A lone tryptophan sits on a strand of the target, a DNA-binding LytR/AlgR family response regulator from Actinomycetes, with valine and arginine side chains nearby. Every structure and outcome described here is a computational prediction, not a measurement.

The target's sequence: MASKTVLREDALGSTRRVVGIKGERQVLFDIAEVIVAEAVGRTVWLRTDLGRFRCAIDGIDNIDDKYAECGFVRVHRSYLVNLSRVREVERKDGGELELTVENYGGVVPVSRRRAKFVTESLGL

The starting binder, a 90-residue miniprotein: EEEEDDDDDDDDDRVFKIKIINYLGDFIIENKLSEEEAKAILARVLQYYEQAAQSGSEEQKEALLEAVQALPETEPEEAEEALERLLEAL

Predicted starting complex, target first:
Amino acid sequence: MASKTVLREDALGSTRRVVGIKGERQVLFDIAEVIVAEAVGRTVWLRTDLGRFRCAIDGIDNIDDKYAECGFVRVHRSYLVNLSRVREVERKDGGELELTVENYGGVVPVSRRRAKFVTESLGL
Amino acid sequence: EEEEDDDDDDDDDRVFKIKIINYLGDFIIENKLSEEEAKAILARVLQYYEQAAQSGSEEQKEALLEAVQALPETEPEEAEEALERLLEAL
């Protein structure tokens, strides 16, 4: 859609990269390769199709802010999720949501406060 | 009833269990454990969790989470030994 609005693709090229660290290796990902970002304290962990990496950037708010227009949604204070990778949504009895995400071996919790926004973002 | 920020007021027990299972899942995948090994590990960790929950000790729950969060950083050759040390310490 023209209103979705790739106004400055070339200006966003370098900002669409993220560095993941595993041992002595540093891997440059396009942010679209990240499936889930999880905060553990200040450390951010990236789940990708290539496995789990520590993000070179600390603070999940910083990731959220830097990649704000890259298809991620903050579903919980500890989780950012690539919406294009969400496969299932389960609604729990208390109104909480849990997401199943492609190539992610666990469930991603959605906070109650964010549940409405997340369901709207998924078109449900 | 929830007087504080909703993100802070999410069911701590639910999110806590999700984190435990997710980190164990990461451990299982990273170390390529068989289905039988994975079931055995999950059963042992869940048993410990139930014991910690019965005691009502937040310190025991936090210790379990910290130990489980460390598992995916363990080298494959040391993975089973690290898990046994974790379960003995708990």
């Amino acid at each position: 859609m023209a209103s979705k609005t790739v106004l400055r693709e070339d200006a966003l090229g370098s900002t669409r990269r993220v560095v993941g660290i595993k041992g002595e290796r540093q891997v440059l990902f396009d942010i679209a390769e990240v499936i889930v970002a999880e905060a553990v304290g200040r450390t951010v962990w990236l789940r990708t199709d290539l496995g789990r990496f520590r993000c070179a950037i600390d603070g999940i708010d910083n990731i959220d802010d830097k990649y704000a227009e890259c298809g991620f949604v903050r579903v919980h204070r500890s989780y950012l999720v690539n919406l294009s990778r969400v496969r299932e949504v389960e609604r729990k009895d208390g109104g909480e949501l849990e997401l199943t995400v492609e190539n992610y071996g666990g469930v991603v919790p959605v906070s109650r406060r964010r549940a409405k926004f997340v369901t709207e973002s998924l078109g449900l | 009833e929830e007087e504080e920020d909703d993100d802070d007021d999410d069911d701590d027990d639910r999110v806590f269990k999700i984190k435990i299972i997710n980190y164990l899942g990461d451990f299982i995948i990273e170390n390529k454990l068989s289905e039988e090994e994975a079931k055995a590990i999950l059963a042992r960790v869940l048993q410990y969790y139930e014991q910690a929950a019965q005691s009502g000790s937040e310190e025991q729950k936090e210790a379990l989470l910290e130990a489980v969060q460390a598992l995916p950083e363990t080298e494959p050759e040391e993975a089973e030994e690290a898990l046994e040390r974790l379960l003995e310490a708990l």

The starting binder is the first lead, and it cannot be placed reliably on the target. Each candidate makes replacements in the current lead and is compared with it.

What comes of isoleucine in place of Asp7, in the binder's first helix, which has no known contacts yet? Predicted affinity stays about the same. The binder still has no reliable position, so the candidate is set aside.

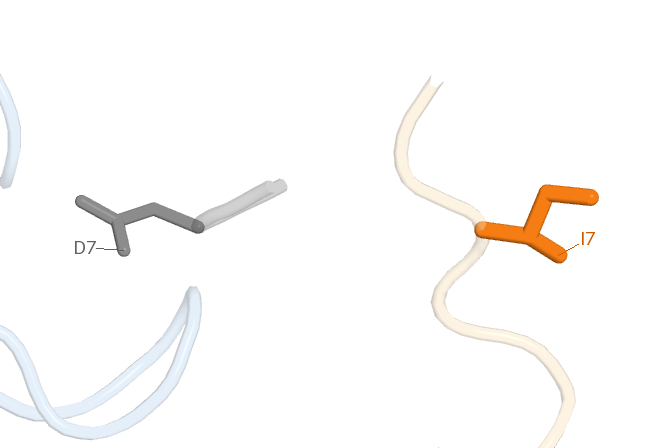
Isoleucine in place of Asp7, with no target residue close enough to draw; close-ups show old side chains gray, new ones orange and target residues blue. These views use one predicted model apiece and draw its polar contacts as dashes; a bond that most other predictions lack is treated as absent in the text.

How about valine in place of Asp5 in the first helix, with methionine for Arg14, histidine for Asn22 and asparagine for Asp26 in the second? None has an established partner. The set is expected to hurt, and with the placement still uncertain, contacts cannot say why.

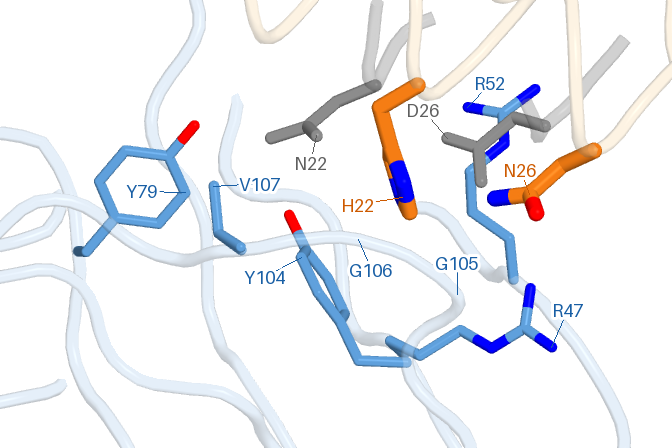
Histidine for Asn22 and asparagine for Asp26, with target residues including Arg47, Arg52 and Val107.

What happens with aspartate in place of Glu4, near the binder's start, and phenylalanine in place of Pro72 in its fourth helix, neither with known contacts? Predicted affinity increases greatly, and this becomes the current lead. The binder now docks, with Phe72 against the target's Trp45 and Arg52, while Asp4 finds no lasting partner. An aromatic ring suits both tryptophan and arginine, and losing proline may steady the helix. Phe72 is the likelier cause, though it is not tested alone.

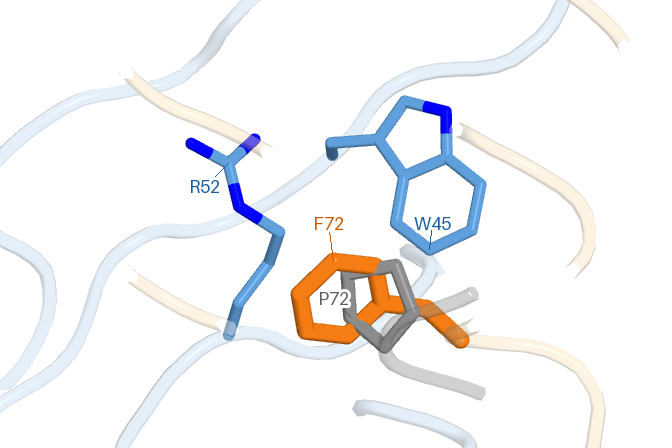
Phenylalanine for Pro72, with the target's Trp45 and Arg52.

Next, what of valine in place of Lys19, histidine for Asn22, glutamate for Gln69 and isoleucine for Phe72? On the target, Lys19 pairs with Glu38, hydrogen-bonds to Ser78 and the Ala39 backbone, and touches Tyr79. Asn22 bonds to the Val107 backbone, Gln69 rests on Val40 and Trp45, and Phe72 meets Trp45 and Arg52. This is expected to be a much weaker binder. Reliable docking disappears, perhaps because so many contacts change at once.

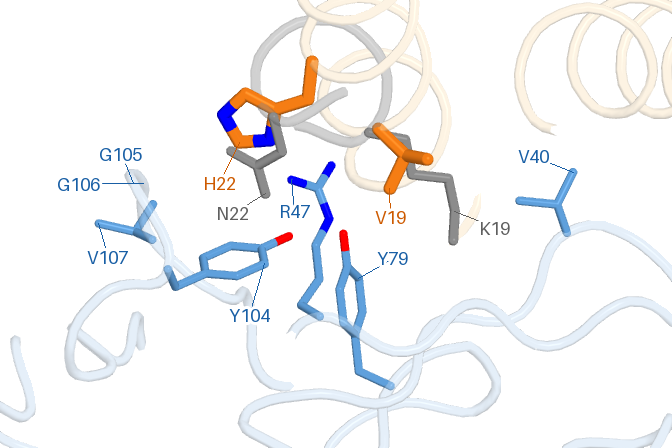
Valine for Lys19 and histidine for Asn22, with target residues including Val40, Tyr79 and Val107.

And proline in place of Val15, which lies against the target's His76 and Pro109, with methionine for Phe72, the partner of Trp45? The pair is computed to be highly unfavorable, and the binder loses its defined position. Proline may distort the second helix, and methionine lacks a flat ring. Either could be responsible.

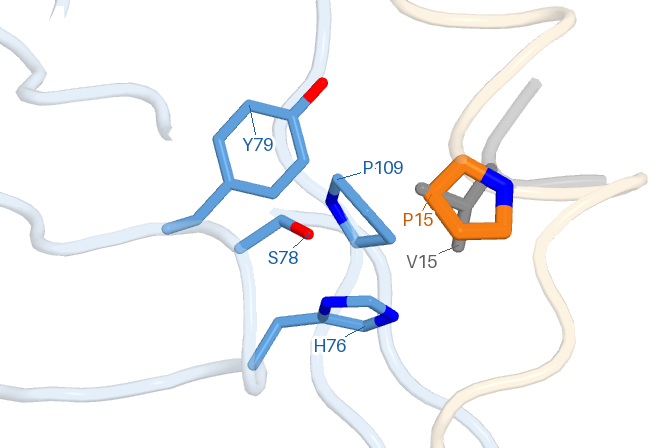
Proline for Val15, with the target's His76, Ser78, Tyr79 and Pro109.

What follows from valine in place of Asp11, isoleucine for Lys19, leucine for Phe72 and proline for Glu73? Lys19 and Phe72 hold the contacts described above, Asp11 has no regular partner, and Glu73 grazes the target's Gly23, Trp45 and Arg54. Predicted affinity drops sharply, and docking is again uncertain. Every candidate that removes the ring at 72 fares this way, although each carries other changes too.

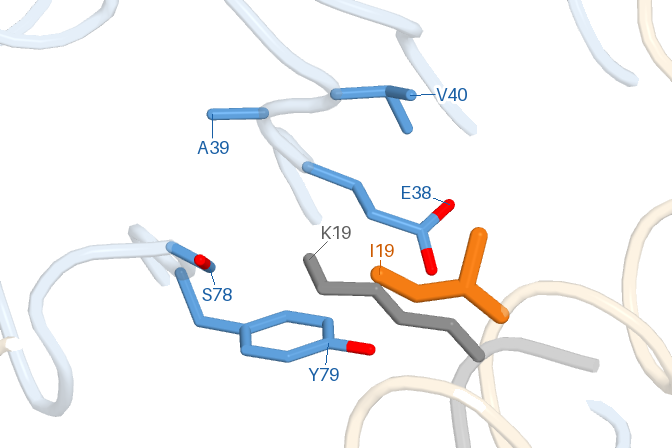
Isoleucine for Lys19, with target residues including Glu38, Ser78 and Tyr79.

What does phenylalanine do in place of Tyr23? This second-helix tyrosine hydrogen-bonds to the target's Glu38 and Trp45 and lies against them and Arg52. The replacement is expected to help, and it gives the new lead. Phe23 nestles against Val40, Trp45 and Arg52, although the binder's Asp7 and Asp8 lose contacts with the target's Arg113 and Arg77. Shedding the hydroxyl probably lets the ring fit this largely nonpolar patch better, outweighing the lost hydrogen bonds.

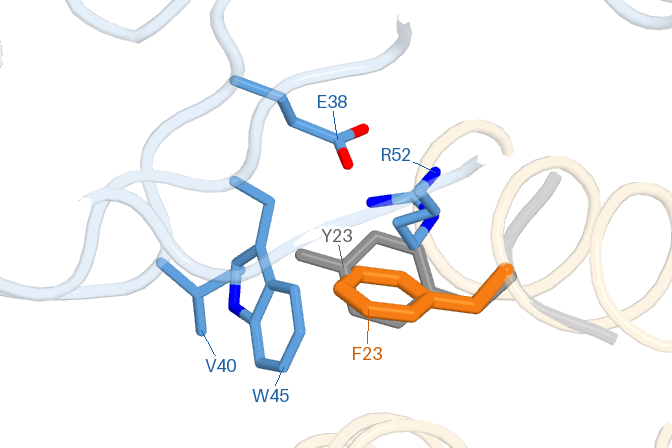
Phenylalanine for Tyr23, with the target's Glu38, Val40, Trp45 and Arg52.

Now, what about glutamate in place of Asp7 and proline for Glu75? Asp7 touches the target's Arg77, while Glu75, in a loop, meets Gly23, bonds to the Glu24 backbone and pairs with Arg25. Predicted affinity hardly moves, and the lead stays. Glu7 has no lasting contact and Pro75 keeps only Gly23, suggesting that the lost interactions contribute little.

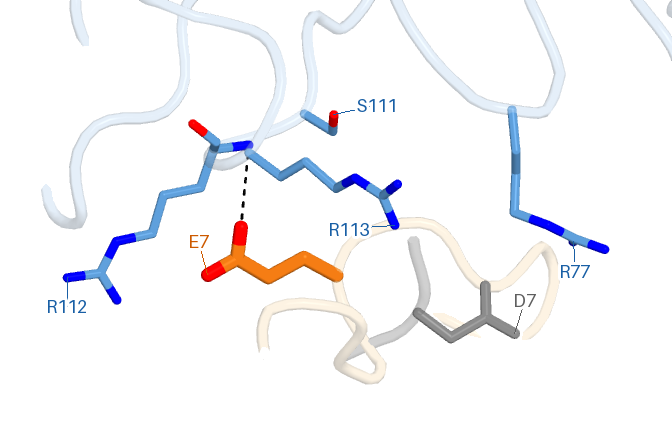
Glutamate for Asp7, with the target's Arg77, Ser111, Arg112 and Arg113.

What is the effect of glutamate in place of Asp5 and, in the fifth helix, arginine for Glu77, both without regular partners? The pair is computed to be neutral. Glu5 brushes the target's Arg113, and the binder's Arg77 stays free. Salt bridges form from the binder's Asp9 and Arg14 to the target's Arg112 and Glu96, but exposure to water may make them worth little.

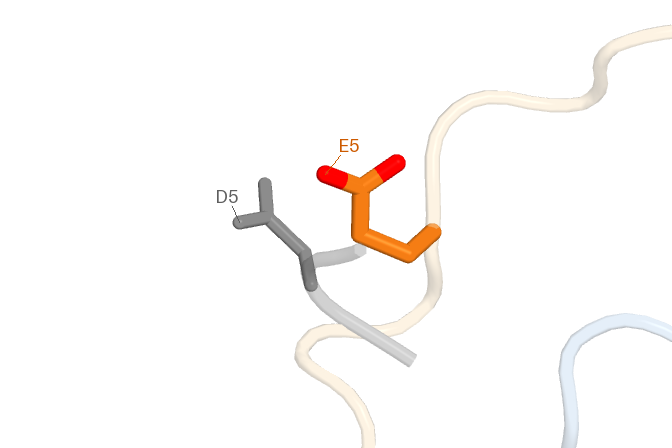
Glutamate for Asp5, with no target residue near enough to draw.

How does tyrosine fare in place of Asp26, which forms salt bridges with the target's Arg47 and Arg52 and touches Tyr104? It is expected to hurt badly. Tyr26 lies against Arg47, Gly51 and Arg52 and bonds to the Arg52 backbone, but the salt bridges are gone, and the binder's Phe23 loses Trp45. Despite gains elsewhere, a bulky neutral ring seems a poor substitute for a compact negative charge between arginines.

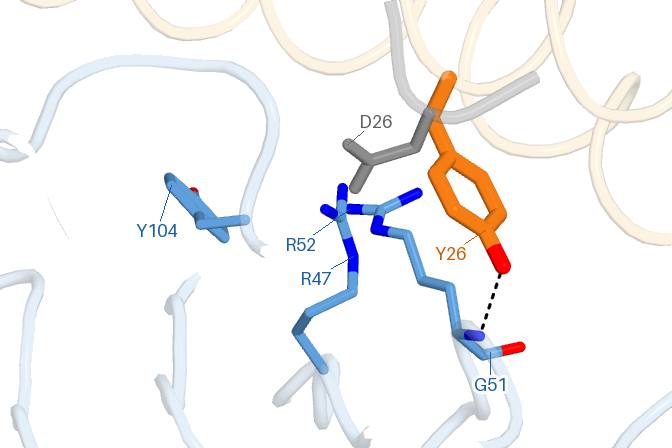
Tyrosine for Asp26, with the target's Arg47, Gly51, Arg52 and Tyr104.

What if leucine stands in place of Asn22, glutamate of Phe23, threonine of Asp26 and glutamate of Leu65? Asn22 meets the target's Arg47 and Val107 backbone, Asp26 holds the arginine pair, and Phe23 and Leu65 both cover Val40. Predicted affinity decreases steeply, and no dependable placement remains. Charges on a nonpolar patch and the loss of polar partners could both contribute.

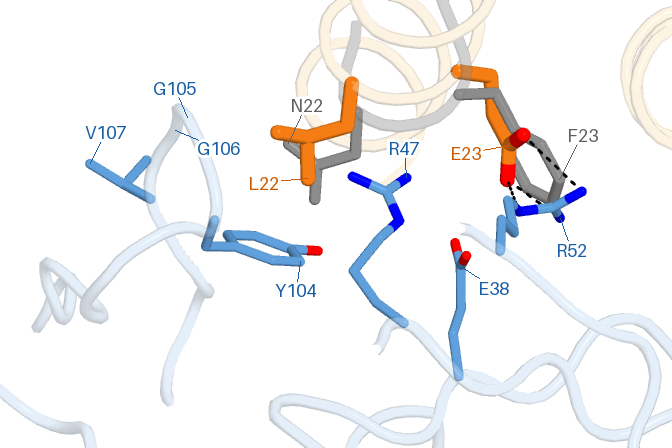
Leucine for Asn22 and glutamate for Phe23, with target residues including Glu38, Arg47, Arg52 and Val107.

What changes with glutamine in place of Glu1, which has no regular partner at the binder's tip? Predicted binding is essentially unchanged. Gln1 is just as unengaged, so this charge probably matters little.

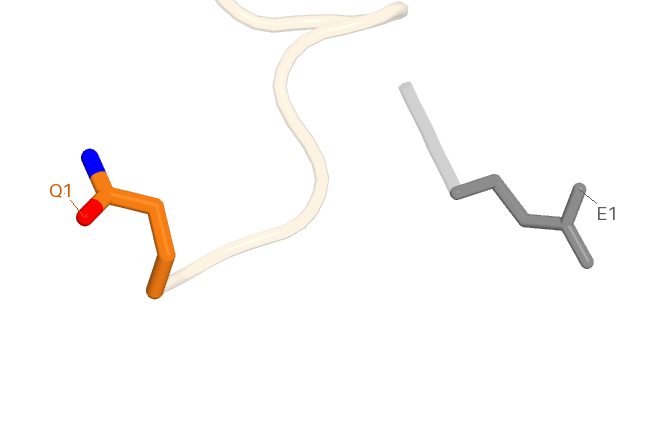
Glutamine for Glu1, with no target residue within drawing range.

Where do isoleucine in place of Asn22, glutamate for Asp26, valine for Ile29 and arginine for Gln69 take the design? Asn22 and Asp26 share the target's Arg47, Ile29 skims Gly105, and Gln69 touches Val40 and hydrogen-bonds to Trp45. A far weaker binder is expected, with no trustworthy docking. Keeping a negative charge at 26 does not rescue this combination, but no single replacement can be blamed.

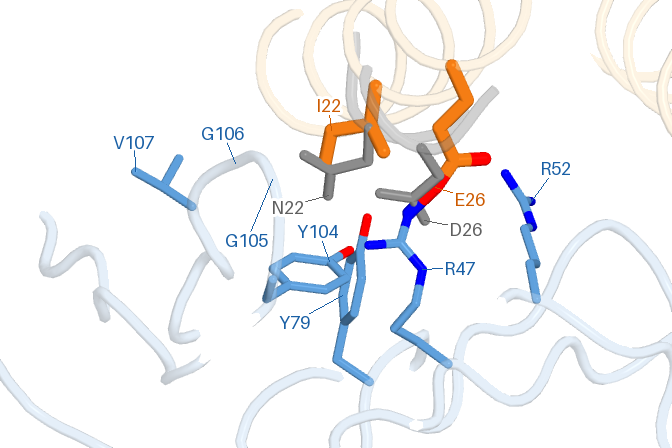
Isoleucine for Asn22 and glutamate for Asp26, with target residues including Arg47, Arg52 and Val107.

What about alanine in place of Asp5, asparagine for Asp7, isoleucine for Leu65 and arginine for Glu75? Asp5 is free, while the others touch the target's Arg77, Val40 and Gly23 to Arg25, respectively. The set is expected neither to help nor to hurt. Ala5 reaches Arg113, and Asn7 and Arg75 have no lasting contacts. Ile65 still covers Val40, so a similar nonpolar side chain seems to serve there.

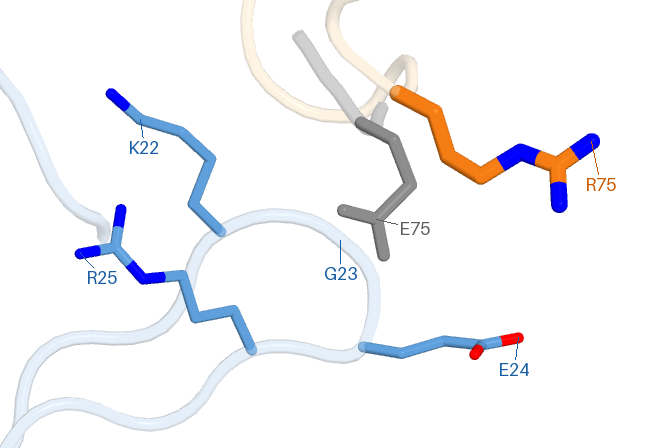
Arginine for Glu75, with the target's Lys22, Gly23, Glu24 and Arg25.

What results from lysine in place of Ala40, valine for Thr74, proline for Glu75 and glycine for Glu81? The binder's Ala40 and Glu81, in its third and fifth helices, have no regular partners. In its loop, Thr74 grazes the target's Lys22 and Gly23, and Glu75 engages Gly23 to Arg25. The combination is computed to be favorable and becomes the current lead. None of the new residues holds on to the target, so their contacts do not explain the gain. The effect may be indirect, since the binder's Asn22 now bonds to the target's Glu38 and its Asp8 touches Arg77.

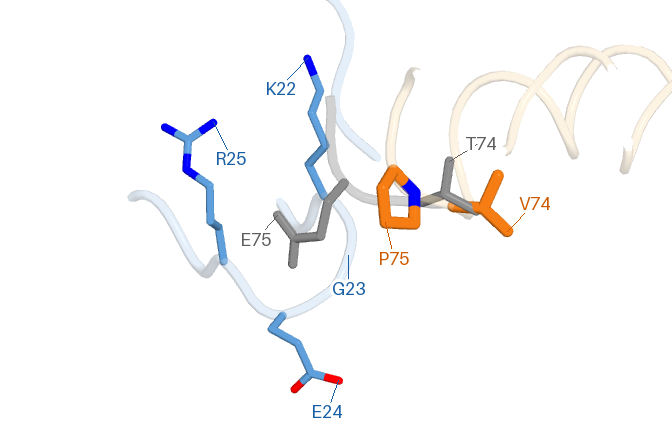
Proline for Glu75 and valine for Thr74, with the target's Lys22, Gly23, Glu24 and Arg25.

How do leucine in place of Asp7, isoleucine for Phe23, glutamine for Asp26 and asparagine for Leu65 perform? Asp7 touches the target's Arg113, Phe23 and Leu65 cover the patch around Val40, and Asp26 bridges Arg47 and Arg52. Predicted affinity falls a long way. Leu7 shifts to Arg114, Ile23 and Asn65 lose their hold, and Gln26 only brushes its former partners. Losing nonpolar cover and salt bridges together probably accounts for it.

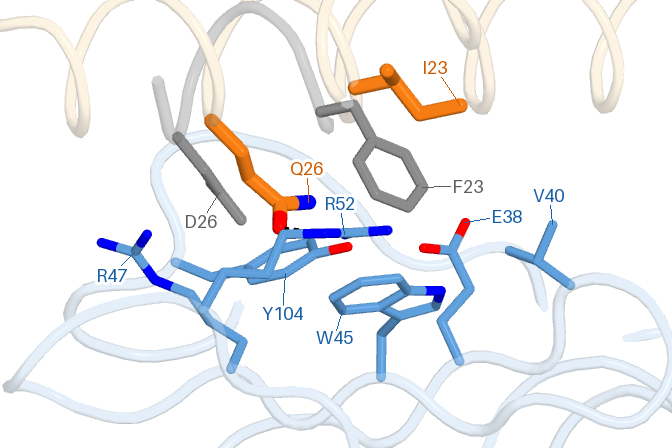
Glutamine for Asp26 and isoleucine for Phe23, with target residues including Val40, Trp45, Arg47 and Arg52.

What of alanine alone in place of Gln69, which rests on the target's Val40 and Trp45 and hydrogen-bonds to the latter? This is computed to be strongly unfavorable. Ala69 still touches Trp45 but loses Val40 and the hydrogen bond, and the binder's Asn22 trades Glu38 and Arg47 for Tyr104. Glutamine apparently supplies both the reach and the polar tip this spot needs.

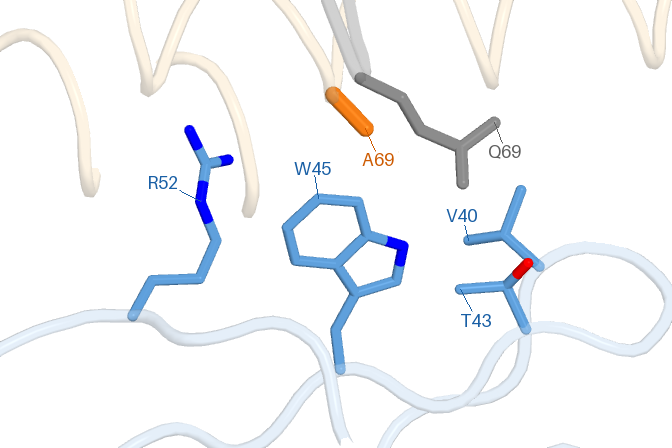
Alanine for Gln69, with the target's Val40, Thr43, Trp45 and Arg52.

And tyrosine in place of Asp10, a first-helix residue paired with the target's Arg112? Predicted affinity holds level, so the lead stays. Tyr10 lies against His76, Glu96, Glu98, Pro109 and Val110 and hydrogen-bonds to Glu98. That may be offset by the lost salt bridge and by the binder's Arg14 ending up near the target's like-charged Lys92.

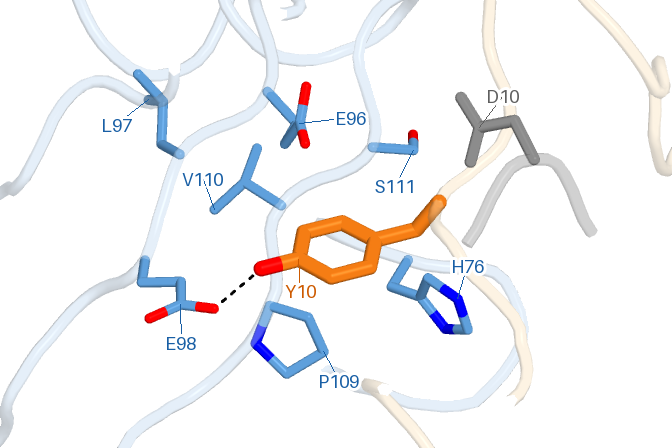
Tyrosine for Asp10, with target residues including His76, Glu96, Glu98 and Pro109.

The best design overall carries forward Asp4, Phe23, Lys40, Phe72, Val74, Pro75 and Gly81. It has a confidently modelled interface and is expected to be a far stronger binder than the start.

Its sequence: EEEDDDDDDDDDDRVFKIKIINFLGDFIIENKLSEEEAKKILARVLQYYEQAAQSGSEEQKEALLEAVQALFEVPPEEAEGALERLLEAL

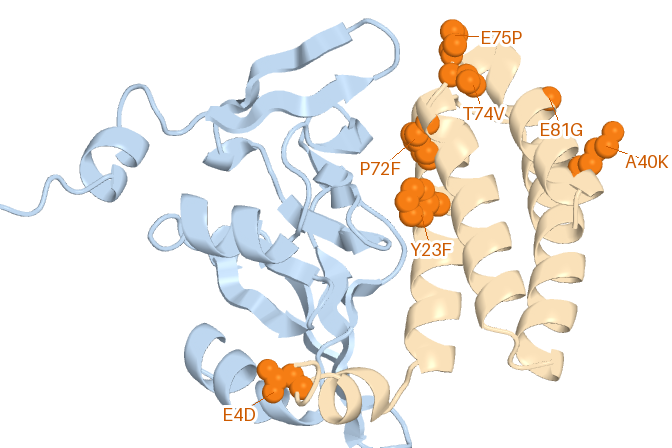
The final complex, with the target pale blue, the binder pale orange and side chains that differ from the start as orange spheres.

The predictions favor a binder that covers the target's Val40, Trp45 and Arg52 with phenylalanines at 23 and 72, a glutamine at 69 that hydrogen-bonds to Trp45, and leucine or isoleucine at 65. Beside that patch, they favor aspartate at 26 between the target's Arg47 and Arg52. Single replacements support the choices at 23, 26 and 69, while the others rest on combined changes, as does the case for keeping the binder's Val15, Lys19 and Asn22. The binder's acidic opening stretch faces the target's Arg77 and Arg112 to Arg114 and tolerates a range of replacements, as does position 75. The modelling argues against a hydroxyl on the ring at 23, a bulky neutral residue at 26 and alanine at 69 and, less directly, against giving up either aromatic ring or putting proline in the second helix.